The binding site on the transcriptional regulator MraZ poses a problem of mixed chemistry. Leucine, isoleucine and aromatic side chains lie among basic groups on its helices and acidic groups on its loops, so a binder has to cover nonpolar surface while accommodating charges of both signs. The binder here is a nanobody. All structures and outcomes come from computation, and none from experiment.

Target sequence: MLMGQYEHSIDPKNRINFPAKFREQLGESFILTVGLDECVAVYSAEEWDKLEQKINQLPMSRGRSIKRYFFSNAVTVEPDKQGRILLPTHLREYAHLEKDVIVTGASDHAEIWDVTRWQNYIGHLTSESVAEELDSLEF

Starting nanobody: QVQLVESGGGLVQSGDSLRLSCTASGRTFRDFIMGWYRQAPGKRRELVADIYSSGYAFYADSVKGRFTISRDNTKDTVYLQMNSLKPEDTAVYYCNALNLEEARDYWGKGTQVTVSS

Here is the predicted structure of the unmutated complex.
Amino acid sequence: MLMGQYEHSIDPKNRINFPAKFREQLGESFILTVGLDECVAVYSAEEWDKLEQKINQLPMSRGRSIKRYFFSNAVTVEPDKQGRILLPTHLREYAHLEKDVIVTGASDHAEIWDVTRWQNYIGHLTSESVAEELDSLEF
Amino acid sequence: QVQLVESGGGLVQSGDSLRLSCTASGRTFRDFIMGWYRQAPGKRRELVADIYSSGYAFYADSVKGRFTISRDNTKDTVYLQMNSLKPEDTAVYYCNALNLEEARDYWGKGTQVTVSS
């Protein structure tokens, strides 16, 4: 389970030091793609396969559009000896990643956000909207 | 427990425009891929357009260039602007919200759009 937030900076070679705790859970290589929001989504190989299987259960026209969104933008990365990963240009542009980023856990995947966009996203969350979400889940 | 309420359907003339709205409640709206589907009598329900929280949108070929999907994440609402309507666009239009992590979607009751020639 991927939990927590870590601040990092993108280096001159467009790399970030990816959190060691997340690297242990994601494996030796993992997949970067577009998120549902303007962020980069990060999956282990296992969770990536599960996502594909869930998409394959959808009607063909819907599954096709969703596969184009996630799979056409996907790249596999391996951290270097220092634990850094390269952020591809198309994903940096999609998520507007320039300097400072937040790497956050979202249970079955991680997300990489521009710090300012993350702060704006968090600032729009309220206790009421979270409470409504919990009520809609069958707890 | 997501509720979806569509509005904006009606009877219009060929060439006219309509704007459909769908308001969601019960869950965090940003977690959903929102979409519009339509079903004409005797036909299968077909995807019209999808939109992600990022604003990225996908359109069926039959509506591309005429329809625009948009969403307002602060109002938990998705819109379908339908321009240059044709009689072939006559259908019940359904709002759909998909949560990929749960592999579960939710449907509105639908709103009728009728385009006369």

Numbering runs sequentially along each chain and follows no antibody scheme. Every change is to the binder, and the parent sequence is the best design at that point.

The first variant is A103->V, at a CDR3 alanine that rests against target K54. With this change, the binder is expected to bind more tightly. Valine keeps the contact and also reaches target Q57, while binder L100 loses touch with target I66. The extra methyl groups probably cover more of the helix surface. V103 joins the parent sequence.

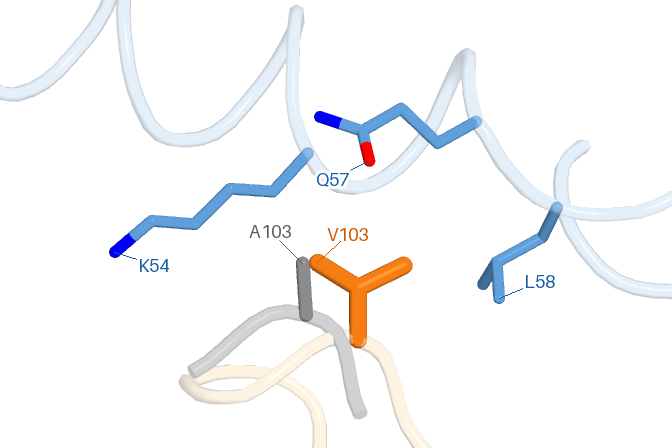
A103->V beside target K54, Q57 and L58, with the old side chain gray, the new one orange and the target's residues blue. Each close-up shows one of several predicted models, with close polar atoms joined by dashes; a bond that most other predictions lack is treated as absent in the text.

In CDR2, S53->D replaces a serine that lies against target D37 and makes a backbone-to-backbone hydrogen bond with target L36. If the binder undergoes this change, the complex is predicted to form much less readily. The backbone bond disappears, as does a hydrogen bond from binder Y37 to target R62. The new carboxylate sits near D37 and probably repels it.

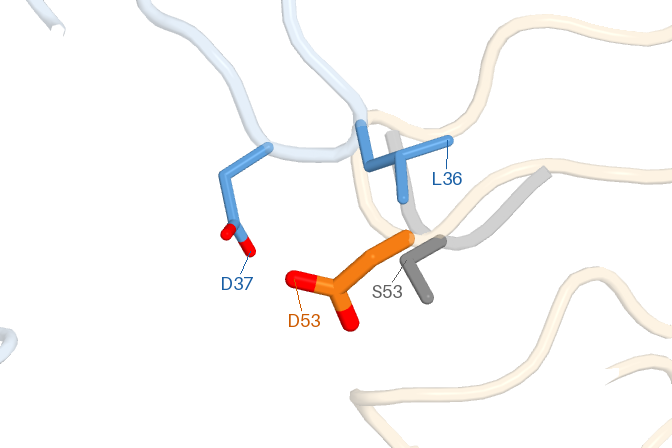
S53->D with target L36 and D37.

D31->G removes a CDR1 side chain that only grazes target L36. If this change is made, binding is predicted to be comparable. Glycine makes marginal contact with target L36 and D37, and binder R27 settles against target E133. The aspartate appears to contribute little, and the parent sequence stays as it is.

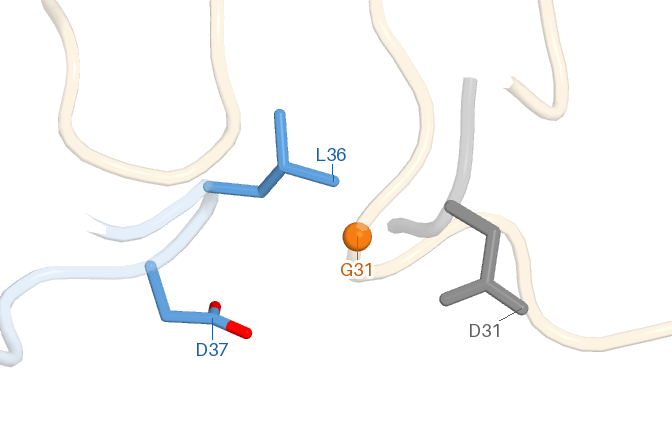
D31->G with target L36 and D37.

S54->R alters a well-connected CDR2 serine, which bonds backbone to backbone with target L36, lies against D37 and E38, and hydrogen-bonds to Y69 and Y94. Introducing arginine sharply decreases the predicted affinity, and no reliable bound structure emerges. The nearby acids might seem inviting, but the space is probably too tight for so long a side chain.

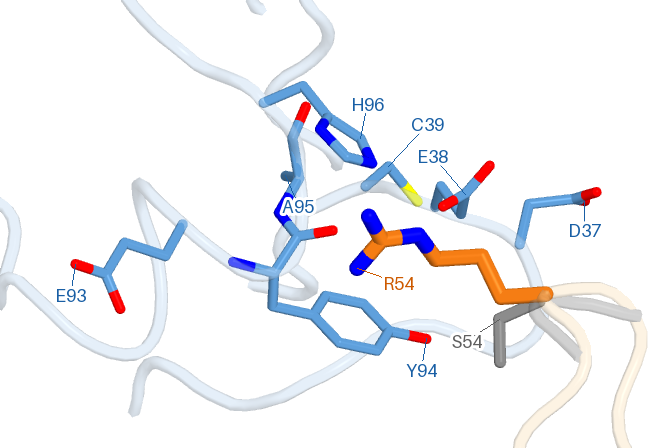
S54->R overlaid on the parent's pose, with target D37, E38, C39, E93, Y94, A95 and H96.

S53->K puts a positive charge in place of the serine that contacts target L36 and D37. Relative to the parent sequence, it is predicted to bind far worse. Lysine does form a salt bridge with D37, but binder R30 loses its own bridge to that residue and its contact with target Y121. The backbone bonds from binder positions 53 and 54 to L36 also go. Since both charges fail here, size may matter more than sign.

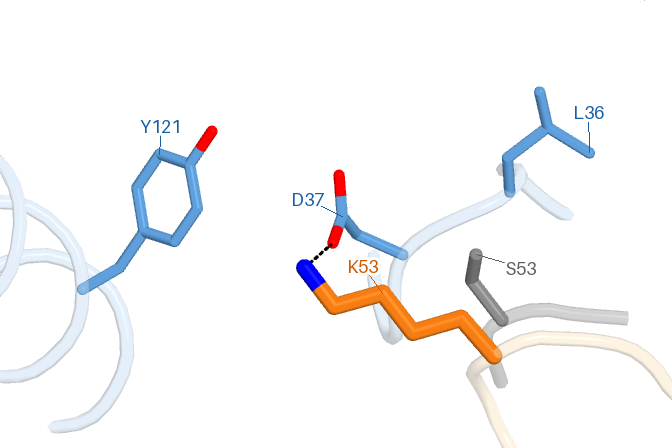
S53->K with target L36, D37 and Y121.

E101->F replaces a CDR3 glutamate that sits near the like charge of target D108. With phenylalanine, the binder is expected to bind less tightly. The ring meets target Y43 and H109, and the backbone bonds to target K54. Elsewhere, binder L100 trades target I55 for I66, binder S54 leaves target E38, and binder D76 approaches the like-charged target E132. These shifts may outweigh the relief of local repulsion.

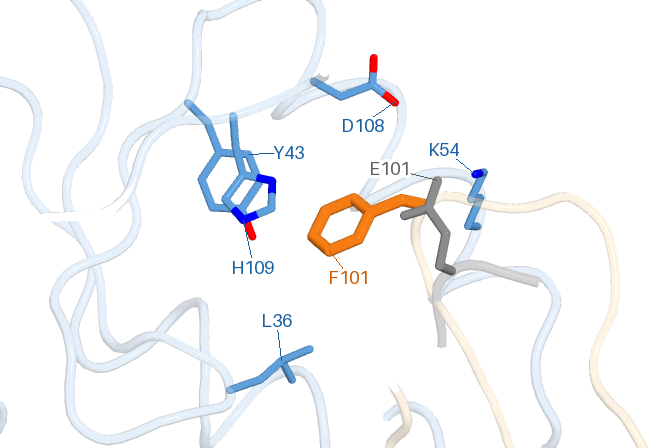
E101->F with target L36, Y43, K54, D108 and H109.

The next variant is S53->D/N96->R/L98->Y/D105->R. Binder S53 contacts target L36 and D37, and the other three surround target R62: N96 brushes it, L98 lies against it and L58, and D105 forms a salt bridge with it. With these changes, the modelled complex forms much less readily and has no dependable pose. Two new arginines near R62 plausibly repel it, but S53->D is already costly alone, so their share is unknown.

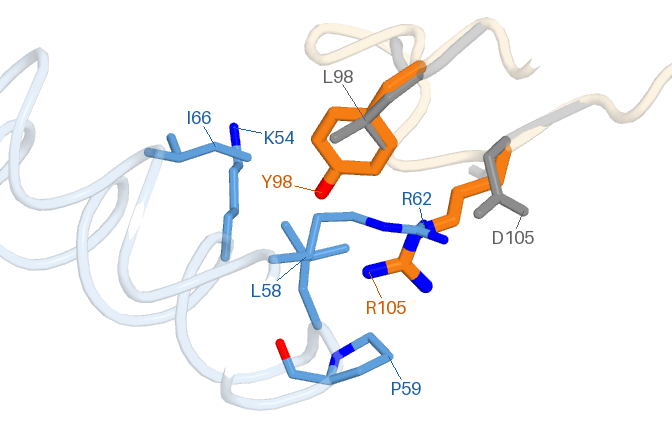
L98->Y and D105->R overlaid on the parent's pose, with target K54, L58, P59, R62 and I66.

Y52->S removes a CDR2 ring that lies against target L36 and Y69. If this change is made, binding is expected to be far poorer, and the binder can no longer be placed with confidence. Serine presumably leaves bare the nonpolar surface that tyrosine covers.

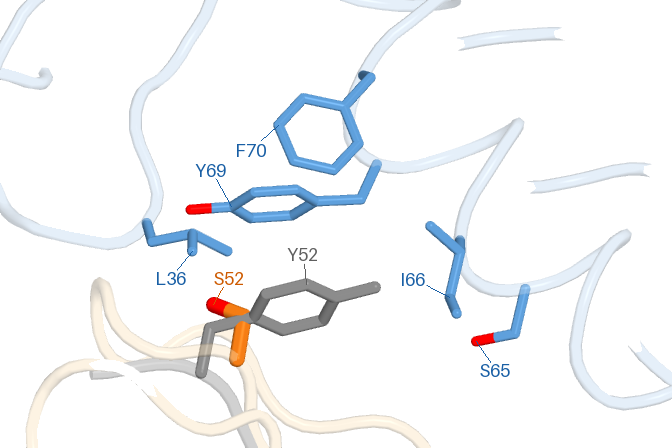
Y52->S overlaid on the parent's pose, with target L36, S65, I66, Y69 and F70.

S54->M returns to the serine held among target L36, D37, E38, Y69 and Y94. Introducing methionine greatly decreases the computed affinity and leaves no convincing pose. A neutral replacement thus shares the fate of arginine, which points to bulk or to the loss of the serine hydroxyl.

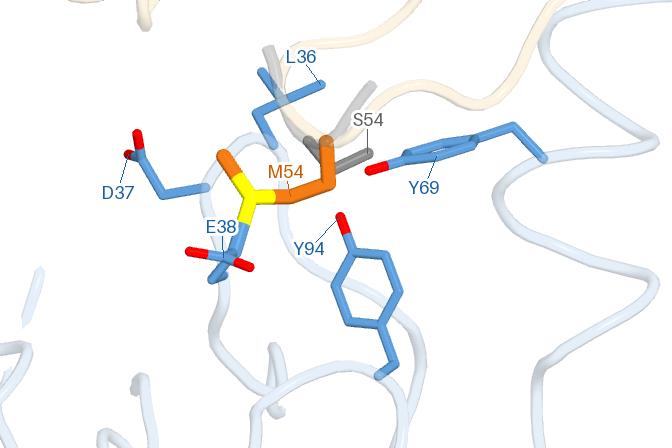
S54->M with target L36, D37, E38, Y69 and Y94.

F58->Q/L100->S/V103->E/D105->E changes four binder residues. F58 skims target S65, L100 nestles against target L51, I55 and F70, V103 meets target K54 and Q57, and D105 pairs with target R62. Relative to the parent sequence, this variant is expected to bind far worse, with no trustworthy pose. Losing leucine from a hydrophobic patch is a plausible cause, though no variant isolates it.

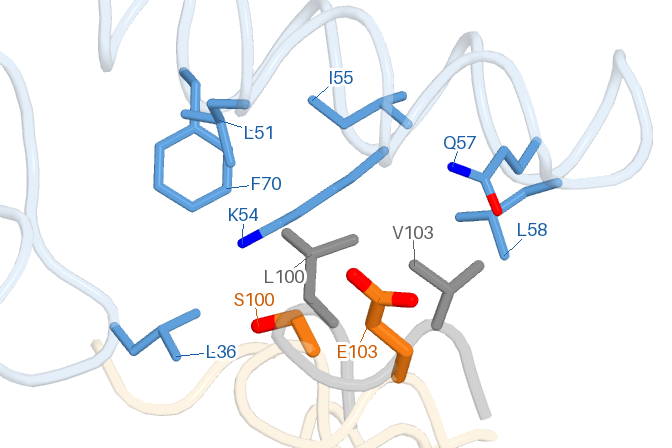
L100->S and V103->E overlaid on the parent's pose, with target L36, L51, K54, I55, Q57, L58 and F70.

R30->K swaps the CDR1 arginine that forms a salt bridge with target D37 and leans on target Y121. With lysine, the binder is expected to bind less tightly. The bridge is lost and only faint contacts with target Y121 and H124 remain, although binder S53 gains a hydrogen bond to D37 and binder L47 meets target R62. Arginine's reach and flat guanidinium group seem to matter beyond its charge.

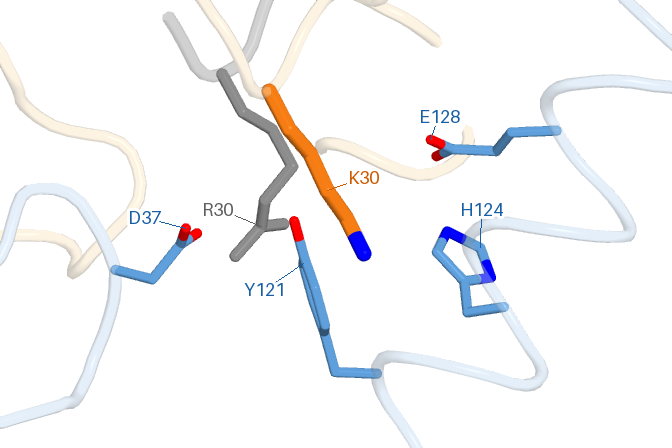
R30->K with target D37, Y121, H124 and E128.

S53->T adds a methyl group to the serine beside target L36 and D37. If the binder undergoes this change, the complex is predicted to form less readily. Both contacts survive and binder L47 gains one with target R62, so the contacts do not explain the loss. A branched side chain may crowd this spot.

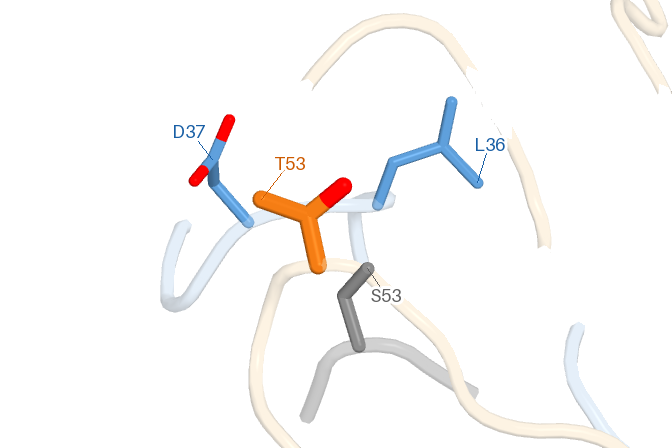
S53->T with target L36 and D37.

D50->F replaces a CDR2 aspartate that hydrogen-bonds to target S65. If this change is made, binding is predicted to be far better. The ring lies across target R62, S65 and I66. Covering the isoleucine and the arginine's hydrocarbon stem is probably worth more than the hydrogen bond, and it may also avoid the cost of burying a charge. F50 enters the parent sequence.

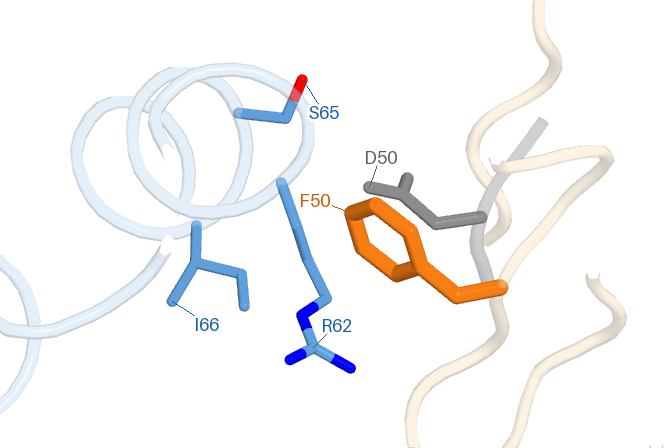
D50->F with target R62, S65 and I66.

F50->Q exchanges that ring, and its contacts with target R62, S65 and I66, for a neutral amide. Introducing glutamine markedly decreases the predicted affinity. The hydrogen bond to S65 returns, but the packing goes, along with backbone bonds from binder G26 and T28 to target S136 and E133. This suggests that phenylalanine's advantage lies in nonpolar coverage more than in mere neutrality.

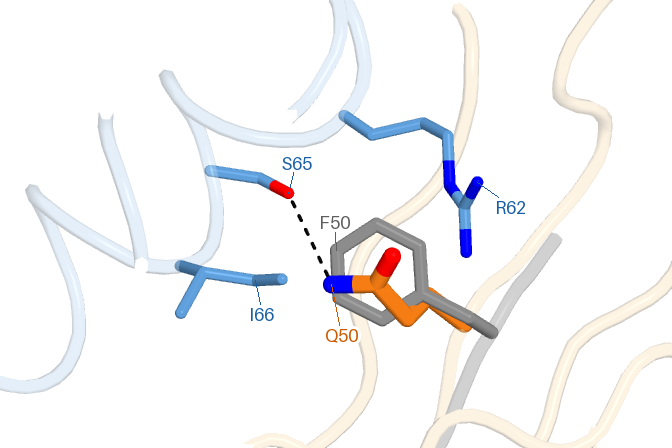
F50->Q with target R62, S65 and I66.

In S53->A/F58->N/N99->R/R104->K, binder S53 contacts target L36 and D37, F58 rests on target S65, and N99 and R104 have no lasting target contact. Relative to the parent sequence, this variant is predicted to bind better. Alanine keeps both of serine's contacts, N58 only brushes S65, R99 and K104 remain uninvolved, and binder L47 now meets target S61. Alanine fits the apparent need for a small residue at 53, but no single change can take the credit. All four are carried forward.

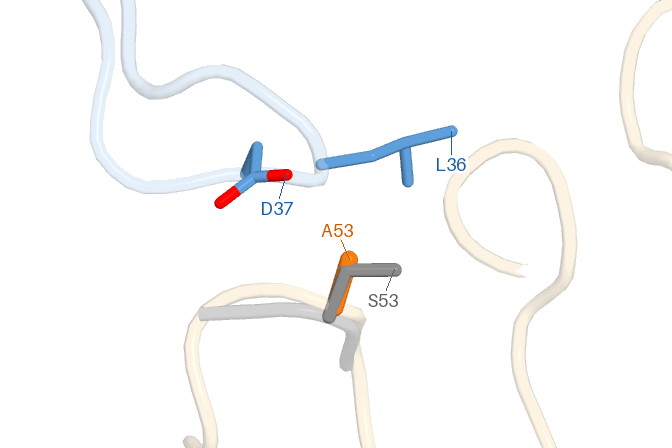
S53->A with target L36 and D37.

R30->K/Y52->V/S54->N/V103->D alters binder residues across the CDRs. R30 contacts target D37 and Y121, Y52 covers target L36, I66 and Y69, S54 sits among target L36, D37, E38, Y69 and Y94, and V103 meets target K54 and Q57. With these changes, the binder is expected to bind much less tightly, and no credible pose is found. Positions 30, 52 and 54 have each been sensitive alone, so several losses may add up.

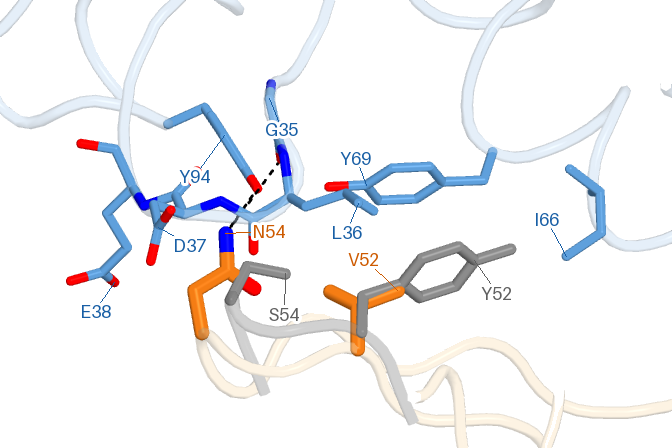
S54->N and Y52->V with target G35, L36, D37, E38, I66, Y69 and Y94.

F50->M/L98->F/L100->I/D105->L uses only nonpolar replacements. Binder F50 covers target R62, S65 and I66, L98 meets target L58 and R62, L100 meets target L51, I55 and F70, and D105 pairs with target R62. If the binder undergoes these changes, the modelled complex forms much less readily and its pose is uncertain. Altered shapes and the removal of a salt-bridge partner could both contribute, but their effects cannot be separated.

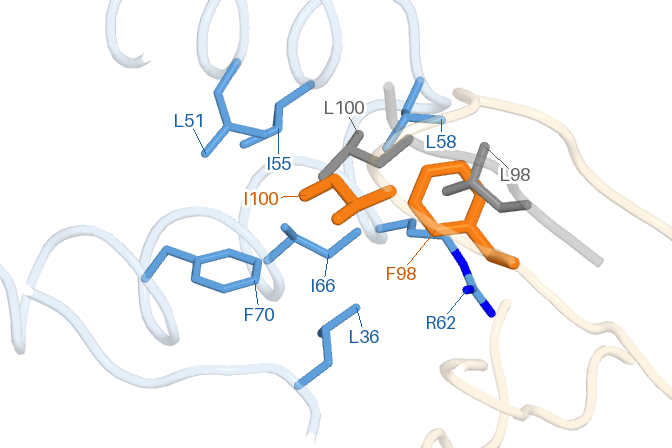
L100->I and L98->F with target L36, L51, I55, L58, R62, I66 and F70.

The best design overall carries D50->F/S53->A/F58->N/N99->R/A103->V/R104->K. It is predicted to bind far better than the starting nanobody, with a confidently modelled interface.

Final sequence: QVQLVESGGGLVQSGDSLRLSCTASGRTFRDFIMGWYRQAPGKRRELVAFIYASGYANYADSVKGRFTISRDNTKDTVYLQMNSLKPEDTAVYYCNALRLEEVKDYWGKGTQVTVSS

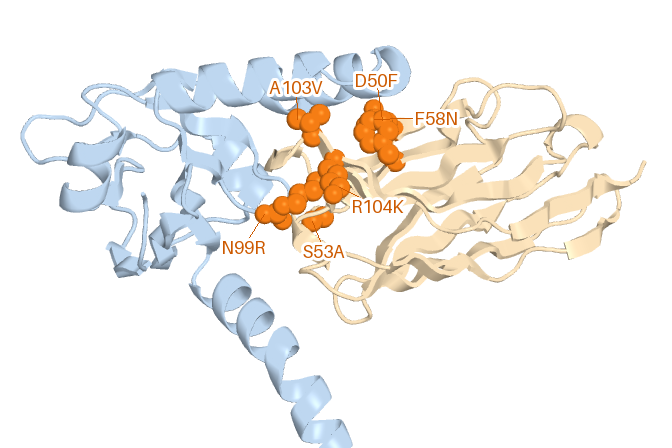
The final complex, with the target pale blue, the binder pale orange and side chains that differ from the start as orange spheres.

The predictions favor aromatic rings at binder positions 50 and 52, covering target L36, R62, S65, I66 and Y69. They favor small residues beside the target's acidic loop: alanine or serine at binder 53 and serine at 54, both bonded through the backbone to target L36. Arginine suits binder 30, where it pairs with target D37, and valine suits 103, against target K54 and Q57. Binder L98 and L100 supply further nonpolar contact, while Y37, N96 and D105 hold target R62. These are sensible to keep, though none is changed alone.

The predictions disfavor charge or branching at binder 53, long side chains at 54, aspartate or glutamine at 50, serine at 52, lysine at 30 and phenylalanine at 101. On this surface, a new salt bridge or the removal of a repulsion appears to be a poor trade if it disturbs the surrounding fit.